# Design review: a nanobody against a winged helix-turn-helix protein

The surface covered by this nanobody is a largely helical patch on a winged helix-turn-helix domain-containing protein from Hyphomicrobiales. Leucine and valine side chains lie there among polar and charged groups, and neighbouring loops and strands complete the site.

Target sequence: MPTTYAFGPFRLDVDGQLLFRHSELLPLGGRAVGLLHLLIQNAGQVVSKDVLIETAWSGLVVEESNLSVQIAALRRSLSVEKGADCWIETLARRGYRYIGPEASKLGSEPVHTPPLIMPKKPSIAVLPFDNLSDDPQQEYVARASSKTSL

Starting nanobody: QVQLQESGGGLVQAGGSLRLSCAASGRSLSIYSVGWFRQAPGKEREFVAAISGLGGSTKYVDSVKGRFTISRDNSKNTVYLEMNSLKPEDTAVYYCGAILILVRTSPSPREYDYWGQGTQVTVSS

Here is the predicted structure of the unmutated complex.
């Protein structure tokens, strides 16, 4: 069955690789869909660059700049909702974290039965770091520039 | 996406042991939380054990604690359920499920997005 997640005004159709805001389809590539899926499923958790790359590029060897490009595209698509681009937080030298609204899995009907439904718990046990500017792309460029200081 | 296949089921006498395997293809299981569930005829699918993607955190239903062990071998892209001291009450079809959750597990089958086809375990008295 299709897996769909709702978070704030957004819906993510994982199998269809589609992102919606209300009824509007938003431009987002399949790799960025995979990153968003991982991030919202692990809200509050720092997700390392290696894990994000493994999710979006499954077994391929890619540079971290490819990850930064996809994160930027994801933030751009979210920015149609004021402030939502900030829901993806960069933690310098560590990775990225989703700090937006809790995501809910859709596509299960309101159940005619289960008397005991597993409680959904937001996993916000990790305090955010104040990382001001160290995304992987900036760090990559900065190191290349310092190499030319003559 | 990830495709899962269970194996290792069969008929065993009470007190015996089996090892179930949940082999994955399409994607690495190393970033997935994997759970084992079982379903006896006429009953709902119930939680047995789970292991997180990172850190290897495990959780078991009380009725199997001390008898069953879940483990992960990322080099074989496989999660195992070692079942010891089997009882007739353990008779069921066993399913593995996976979800893209890194550090926690879930006992709720509704949270899991990917499922295998199941393997029968029958424990004779």
């Amino acid at each position: 069955m299709p897996t769909t997640y709702a978070f704030g005004p957004f819906r993510l159709d994982v199998d269809g690789q589609l992102l919606f805001r209300h009824s509007e389809l938003l431009p987002l590539g399949g790799r960025a869909v995979g990153l968003l899926h991982l991030l919202i499923q692990n809200a509050g958790q720092v997700v390392s660059k290696d894990v994000l790359i493994e999710t979006a590029w499954s077994g391929l060897v890619v540079e971290e700049s490819n990850l930064s490009v996809q994160i930027a595209a994801l933030r751009r698509s979210l920015s149609v909702e004021k402030g939502a681009d900030c829901w993806i937080e960069t933690l310098a030298r560590r990775g990225y974290r989703y700090i937006g609204p809790e995501a809910s899995k859709l596509g299960s009907e309101p159940v005619h039965t289960p008397p005991l439904i597993m409680p959904k718990k937001p996993s916000i046990a990790v305090l955010p770091f104040d990382n001001l500017s160290d995304d992987p792309q900036q760090e990559y460029v900065a190191r290349a520039s310092s190499k030319t200081s003559l | 996406q990830v495709q899962l296949q269970e194996s290792g089921g069969g008929l065993v006498q009470a007190g015996g042991s089996l090892r179930l395997s949940c082999a994955a293809s399409g994607r690495s299981l190393s970033i997935y939380s994997v759970g084992w569930f079982r379903q006896a005829p006429g009953k709902e699918r119930e939680f047995v054990a789970a292991i997180s993607g990172l850190g290897g955190s495990t959780k078991y239903v009380d009725s199997v604690k001390g008898r069953f062990t879940i483990s992960r071998d990322n080099s074989k892209n496989t999660v195992y359920l070692e079942m010891n001291s089997l009882k007739p009450e353990d008779t069921a079809v066993y399913y593995c499920g996976a979800i893209l959750i890194l550090v926690r597990t879930s006992p709720s089958p509704r949270e899991y997005d990917y499922w295998g086809q199941g393997t029968q375990v029958t424990v004779s008295s």

Every structure and effect described here is computed, and none rests on a binding measurement. Residues are numbered sequentially along each chain, not by an antibody scheme. Each variant is compared with its parent, the best design up to that point.

At the start, CDR3 provides most of the interface. Binder L100 lies against target H37 and L38, binder L102 against target L38, N42, V47 and V51, and both hydrogen-bond through their backbones to N42. Binder V103 rests on target Q45. Binder D113 touches target T3, hydrogen-bonds to Y5 and forms a salt bridge with K105, a lysine that also bonds to the backbones of binder R110 and Y112. In CDR1, R27 meets target T55 and S58, while I31 sits against target V51 and T55.

## CDR3 along target Q41, N42 and K105

I101->V, in CDR3, gives higher predicted affinity and becomes the new parent. Isoleucine and valine both only graze target Q41 and N42. Valine keeps the branched, nonpolar character with one carbon fewer, and the binder shifts its position. The smaller residue may let the loop settle better, but its own contacts do not explain the gain.

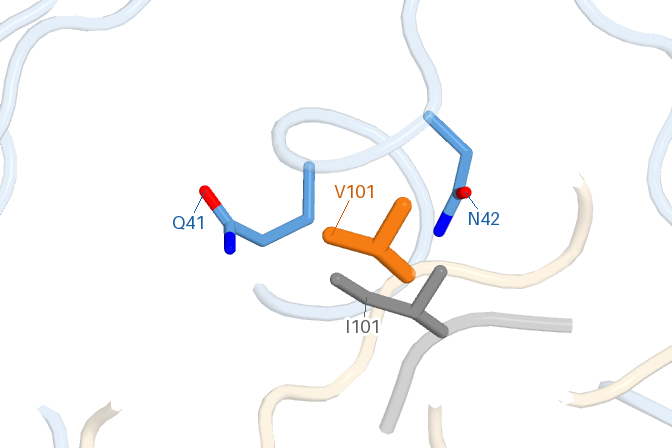
I101->V beside target Q41 and N42, with the old side chain in gray, the new one in orange and target residues in blue. In every panel, a dashed line is a polar contact in that particular model; the description keeps to bonds found in a majority of the models.

P109->L, further along CDR3, leaves predicted affinity about the same, so the parent stays. Neither residue keeps a lasting contact with the target. Although the pose moves, the extra hydrophobic surface of leucine apparently finds nothing to cover.

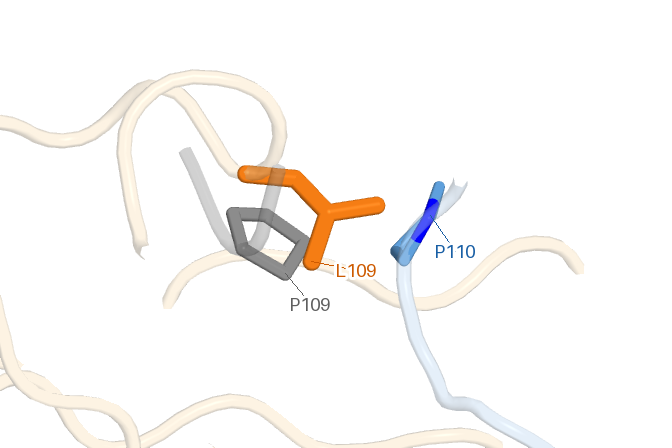
Binder substitution P109->L, shown with target P110.

With R110->L + Y112->D, predicted affinity is far lower. In the parent, the backbone of binder R110 hydrogen-bonds to target K105, and binder Y112 brushes the same lysine. The variant cannot be placed reliably on the target, so its contacts are unknown. Removing a positive charge and trading an aromatic ring for a carboxylate might disturb the shape of this stretch of CDR3, but the two effects cannot be separated.

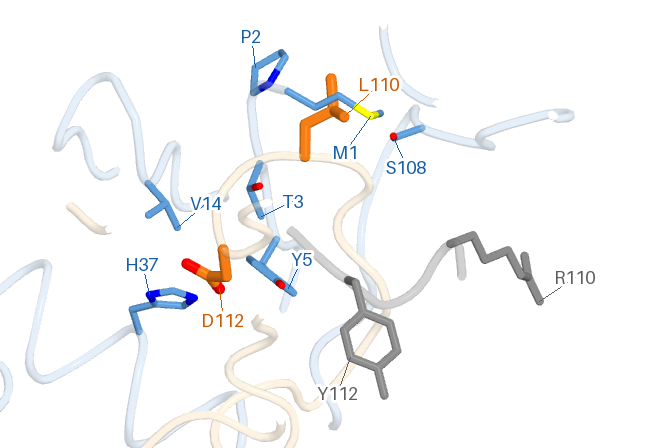
R110->L + Y112->D laid onto the parent's pose, with target residues including T3, Y5, V14 and H37.

V103->N + Y112->Q lowers predicted affinity sharply and leaves the binding mode uncertain. The parent's V103 leans on target Q45, while its Y112 makes only glancing contact with target K105. Both CDR3 positions become polar amides, which are costly to bury without hydrogen-bond partners. Lost packing at Q45 is one possible cause, and a loop less well supported without its tyrosine is another.

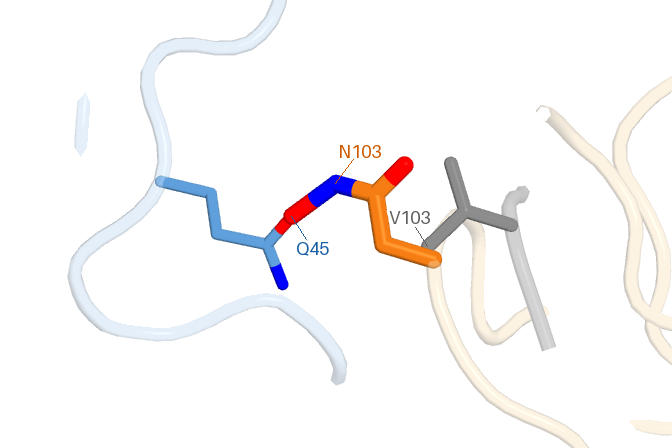
The V103->N substitution next to target Q45.

For L100->S + D113->I, predicted affinity falls far below the parent's, and no dependable pose emerges. Serine is probably too small and polar to replace leucine against target H37 and L38. Isoleucine cannot reproduce the aspartate's hydrogen bonds to target T3 and Y5 or its salt bridge with K105. Two well-connected parts of CDR3 change together, and either could account for the loss.

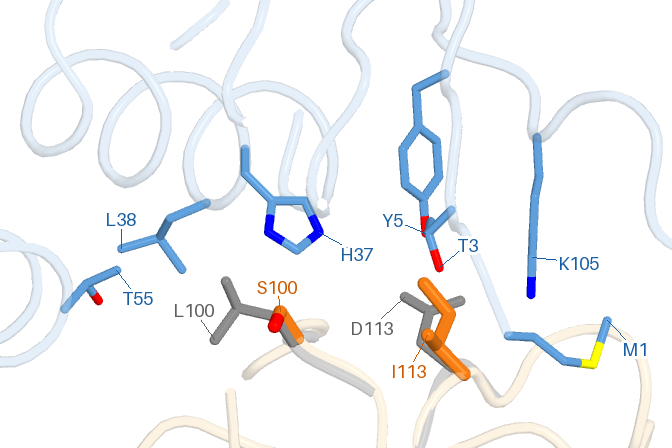
L100->S + D113->I laid onto the parent's pose, with target residues including T3, Y5, H37, L38 and K105.

L100->Q + R110->T results in much lower predicted affinity, again without a trustworthy model of the complex. Glutamine is close to leucine in size but brings an amide to a position that covered target H37 and L38, which may be a poor trade. Binder R110 reaches target K105 through its backbone, a bond threonine could in principle keep, so any harm there may be indirect. The parent still carries only I101->V.

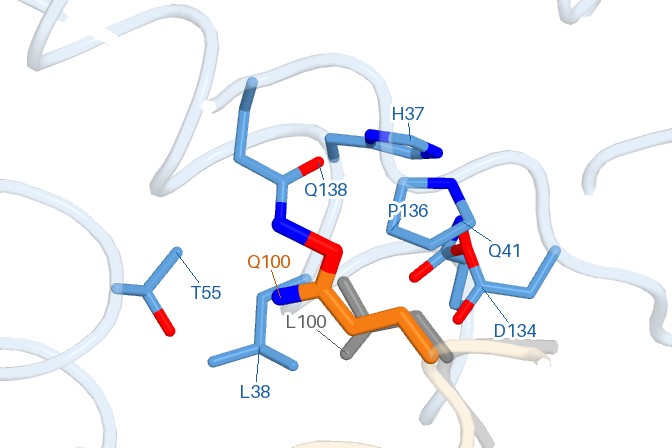
L100->Q with target residues including H37, L38, Q41 and T55.

## The surface from target H37 to S58

G26->A + V103->Y makes predicted affinity far higher, and both substitutions are carried forward. In CDR1, G26 skims target S58, whereas A26 has no persistent contact. In CDR3, tyrosine takes over from valine against target Q45. The pose adjusts, and binder I31 loses its packing against target T55. An aromatic ring offers a broad face to a glutamine side chain, which makes Y103 a plausible source of the gain. However, alanine also restricts a backbone that glycine leaves flexible, and neither substitution is tested alone.

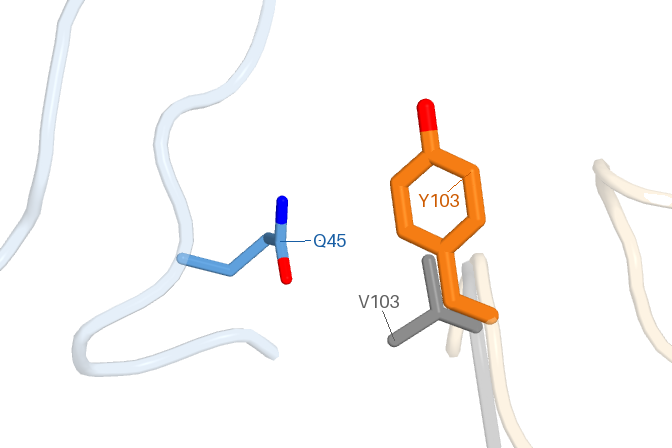
V103->Y alongside target Q45.

V101->N + Y114->F, both in CDR3, has lower predicted affinity than this new parent and is set aside. Asparagine forms a hydrogen bond to target Q41, which valine hardly reached. Phenylalanine gives up the tyrosine's faint contacts with target V14, D15 and H37. As the binder moves, its I31 regains target T55 and its I99 settles against target Q41. Added contacts thus need not mean a better design. The cost of taking an amide out of water, or the missing tyrosine hydroxyl, may outweigh them.

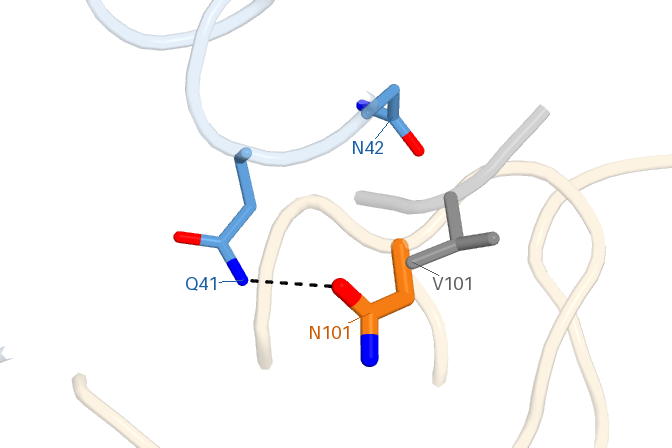
V101->N with target Q41 and N42.

L100->P + P109->E brings a large drop in predicted affinity. The contacts offer little explanation: binder P100 still meets target H37 and L38 and keeps the backbone bond to N42, while binder position 109 remains free of the target. The altered pose even adds hydrogen bonds from binder Q1 to the backbone of target V14 and from binder S28 to target E54. Proline may fill the site less well than leucine or strain CDR3, though the new negative charge could also contribute.

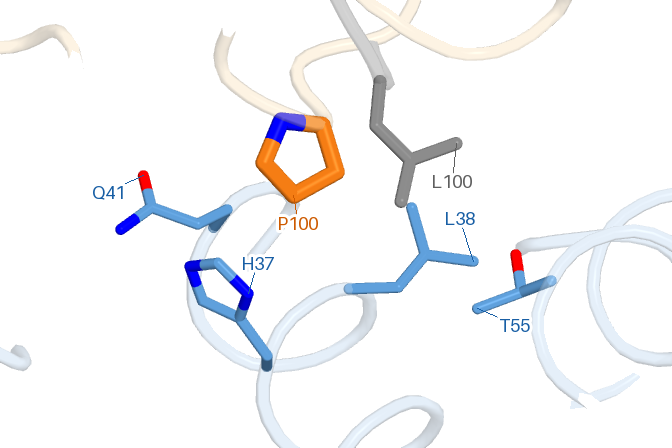
L100->P among target H37, L38, Q41 and T55.

With I31->P + G53->A, predicted affinity is higher, and the pair joins the parent. In CDR1, I31 had only marginal contact with target V51 and T55, whereas P31 sits against T55. Position 53, in CDR2, has no stable target contact as either glycine or alanine. The binder repositions so that its S28 lies against target E54, hydrogen-bonds to it and makes a backbone hydrogen bond to target S58. Proline may hold CDR1 in a shape that suits this end of the helix, although an indirect contribution from A53 cannot be excluded.

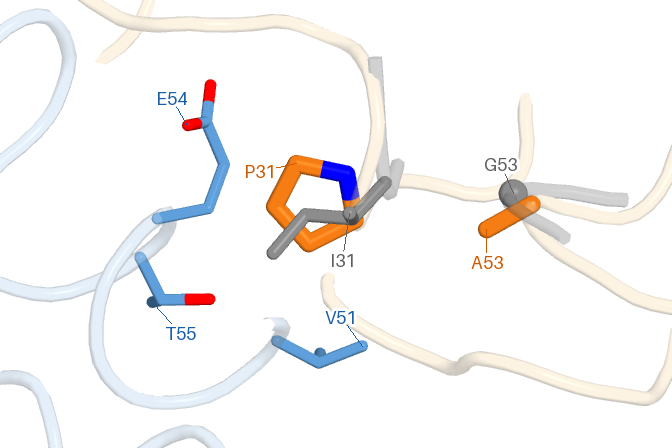
I31->P + G53->A, shown with target V51, E54 and T55.

## The base of CDR3

V101->N + D113->Y takes predicted affinity far lower. Binder N101 hydrogen-bonds to the backbone of target Q41, where valine made only light contact. Binder Y113 spreads over target T3, H37 and K105, but lacks the aspartate's hydrogen bond to Y5 and salt bridge with K105. The earlier variant containing N101 loses less, which suggests that aromatic packing is a poor replacement for these polar interactions. That comparison is loose, since both the parent and the accompanying substitution differ.

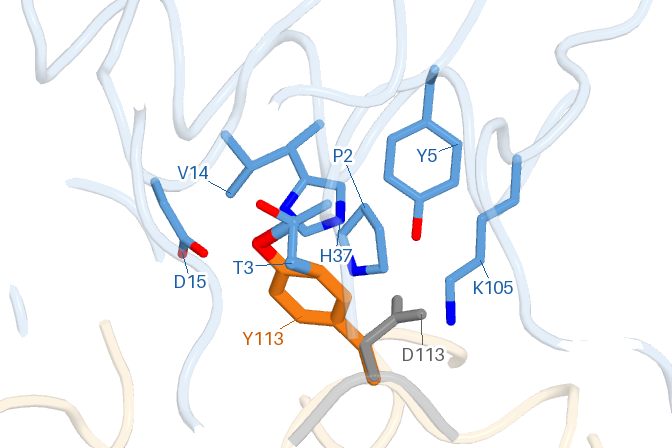
D113->Y with the parent laid onto the variant's pose, near target residues including T3, Y5, H37 and K105.

After I99->H + Y112->P, predicted affinity is much lower and the binder has no well-defined placement. In the parent, I99 just reaches target Q41, and the backbone of Y112 hydrogen-bonds to target K105. Proline has no backbone NH and allows few conformations, so it could distort the segment that presents the neighbouring D113. Histidine also makes position 99 more polar, and the share due to each is unknown.

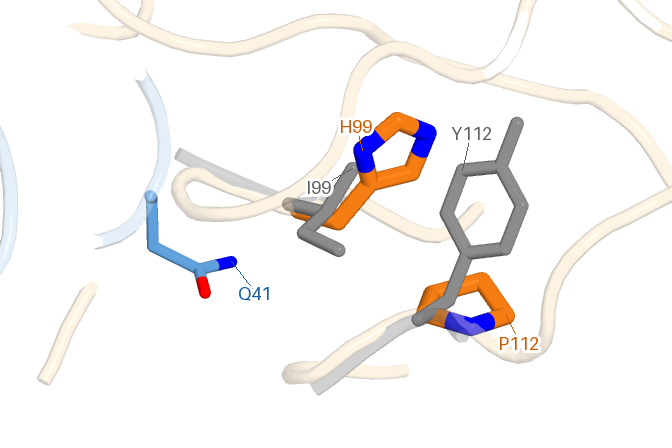
I99->H + Y112->P laid onto the parent's pose, with target Q41.

## CDR1 at target E54 and the CDR3 contacts

S28->T leaves predicted affinity essentially unchanged, and serine is retained. Threonine still touches target E54, but the serine's hydrogen bond to E54 and backbone bond to target S58 disappear. In the shifted pose, binder S30 bonds to E54 instead. CDR1 seems able to offer this carboxylate a hydroxyl from more than one position, which may explain the even result.

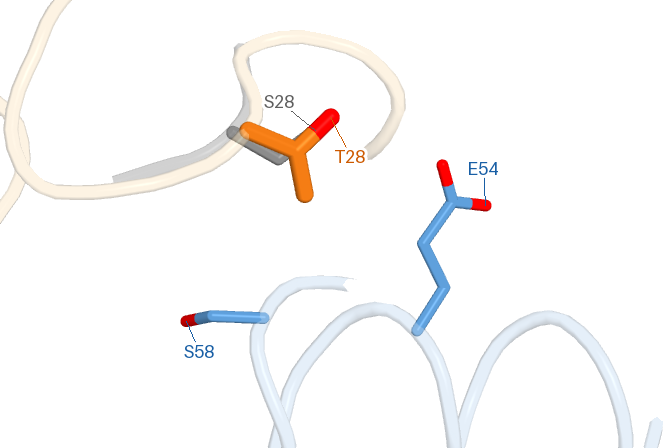
S28->T beside target E54 and S58.

S28->L + D113->W yields far lower predicted affinity. Leucine exchanges the serine's hydrogen bonds for packing against target E54, S58 and G59, and binder S30 again picks up E54. Tryptophan covers target P2, T3, Y5 and K105 and even keeps a hydrogen bond to Y5. The salt bridge is gone, however, and in the new pose binder Y112 loses its backbone bond to K105. Together with the other variants at position 113, this points to a need for the negative charge, though L28 may share responsibility.

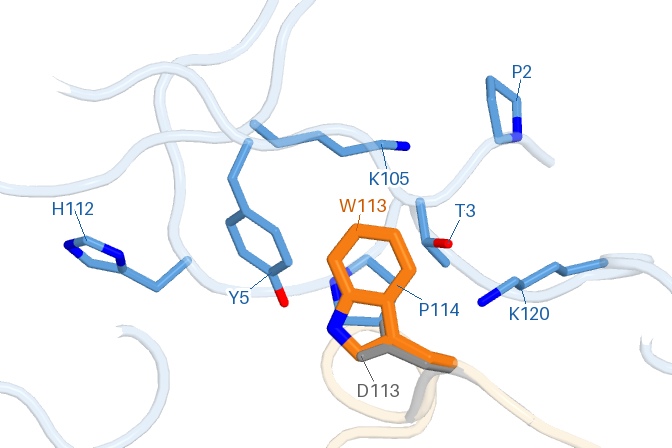
D113->W with the parent laid onto the variant's pose, near target residues including P2, T3, Y5 and K105.

L102->T, on its own, lowers predicted affinity greatly. Leucine fills a mostly nonpolar patch formed by target L38, N42, V47 and V51. Threonine retains the backbone bond to N42 and adds another hydrogen bond to it, but no longer packs into the patch. Further along CDR3, Y112 loses its backbone bond to target K105 and D113 its packing against target T3. The likely lesson is that a hydrogen bond cannot make up for hydrophobic burial here, and that this leucine helps seat the rest of the loop.

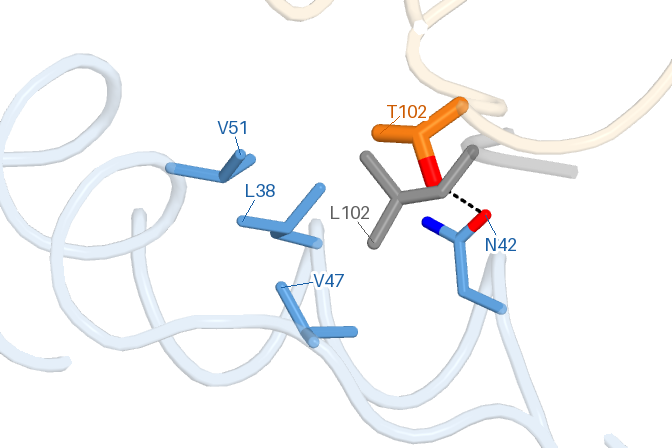
L102->T with target L38, N42, V47 and V51.

## The interface as a whole

The best design overall carries G26->A + I31->P + G53->A + I101->V + V103->Y. Its predicted affinity is far higher than that of the starting nanobody, and its interface is modelled with confidence. It keeps the original CDR3 contacts, while binder L100 also reaches target T55 and binder Y114 hydrogen-bonds to target D15.

Final nanobody: QVQLQESGGGLVQAGGSLRLSCAASARSLSPYSVGWFRQAPGKEREFVAAISALGGSTKYVDSVKGRFTISRDNSKNTVYLEMNSLKPEDTAVYYCGAILVLYRTSPSPREYDYWGQGTQVTVSS

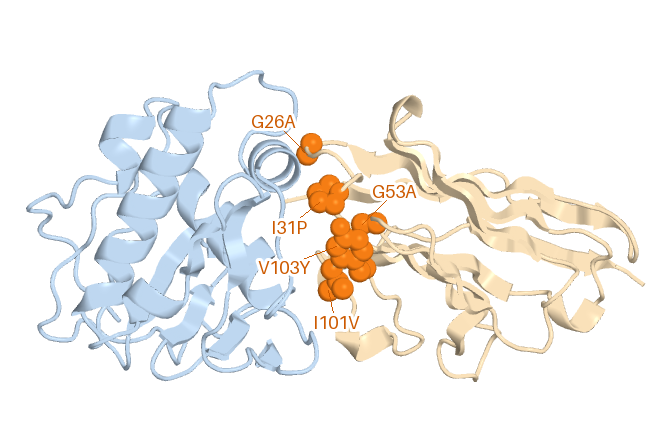
The final complex, with the target in pale blue, the binder in pale orange and side chains that differ from the start as orange spheres.

The predictions favor a binder whose CDR3 combines hydrophobic packing on the target's helices with polar contacts at its strands. Leucine at binder position 102, against target L38, V47 and V51, has the most direct support. Leucine at 100, over target H37 and L38, and aspartate at 113, paired with target Y5 and K105, also appear important, although they are only ever replaced alongside another residue. The backbone at binder 110 and 112 should stay within reach of K105, and every variant that alters R110 or Y112 is predicted to bind far more weakly.

Around this core, the models prefer valine at binder position 101. With the caution due to paired substitutions, they also favor tyrosine at 103 against target Q45, proline at 31 against target T55 and tyrosine at 114 near target D15. Serine and threonine serve about equally at binder 28, beside target E54. The changes to avoid are polar residues in place of either leucine, proline at binder 100 or 112, and bulky uncharged residues at 113, even when the modelled complex gains contacts.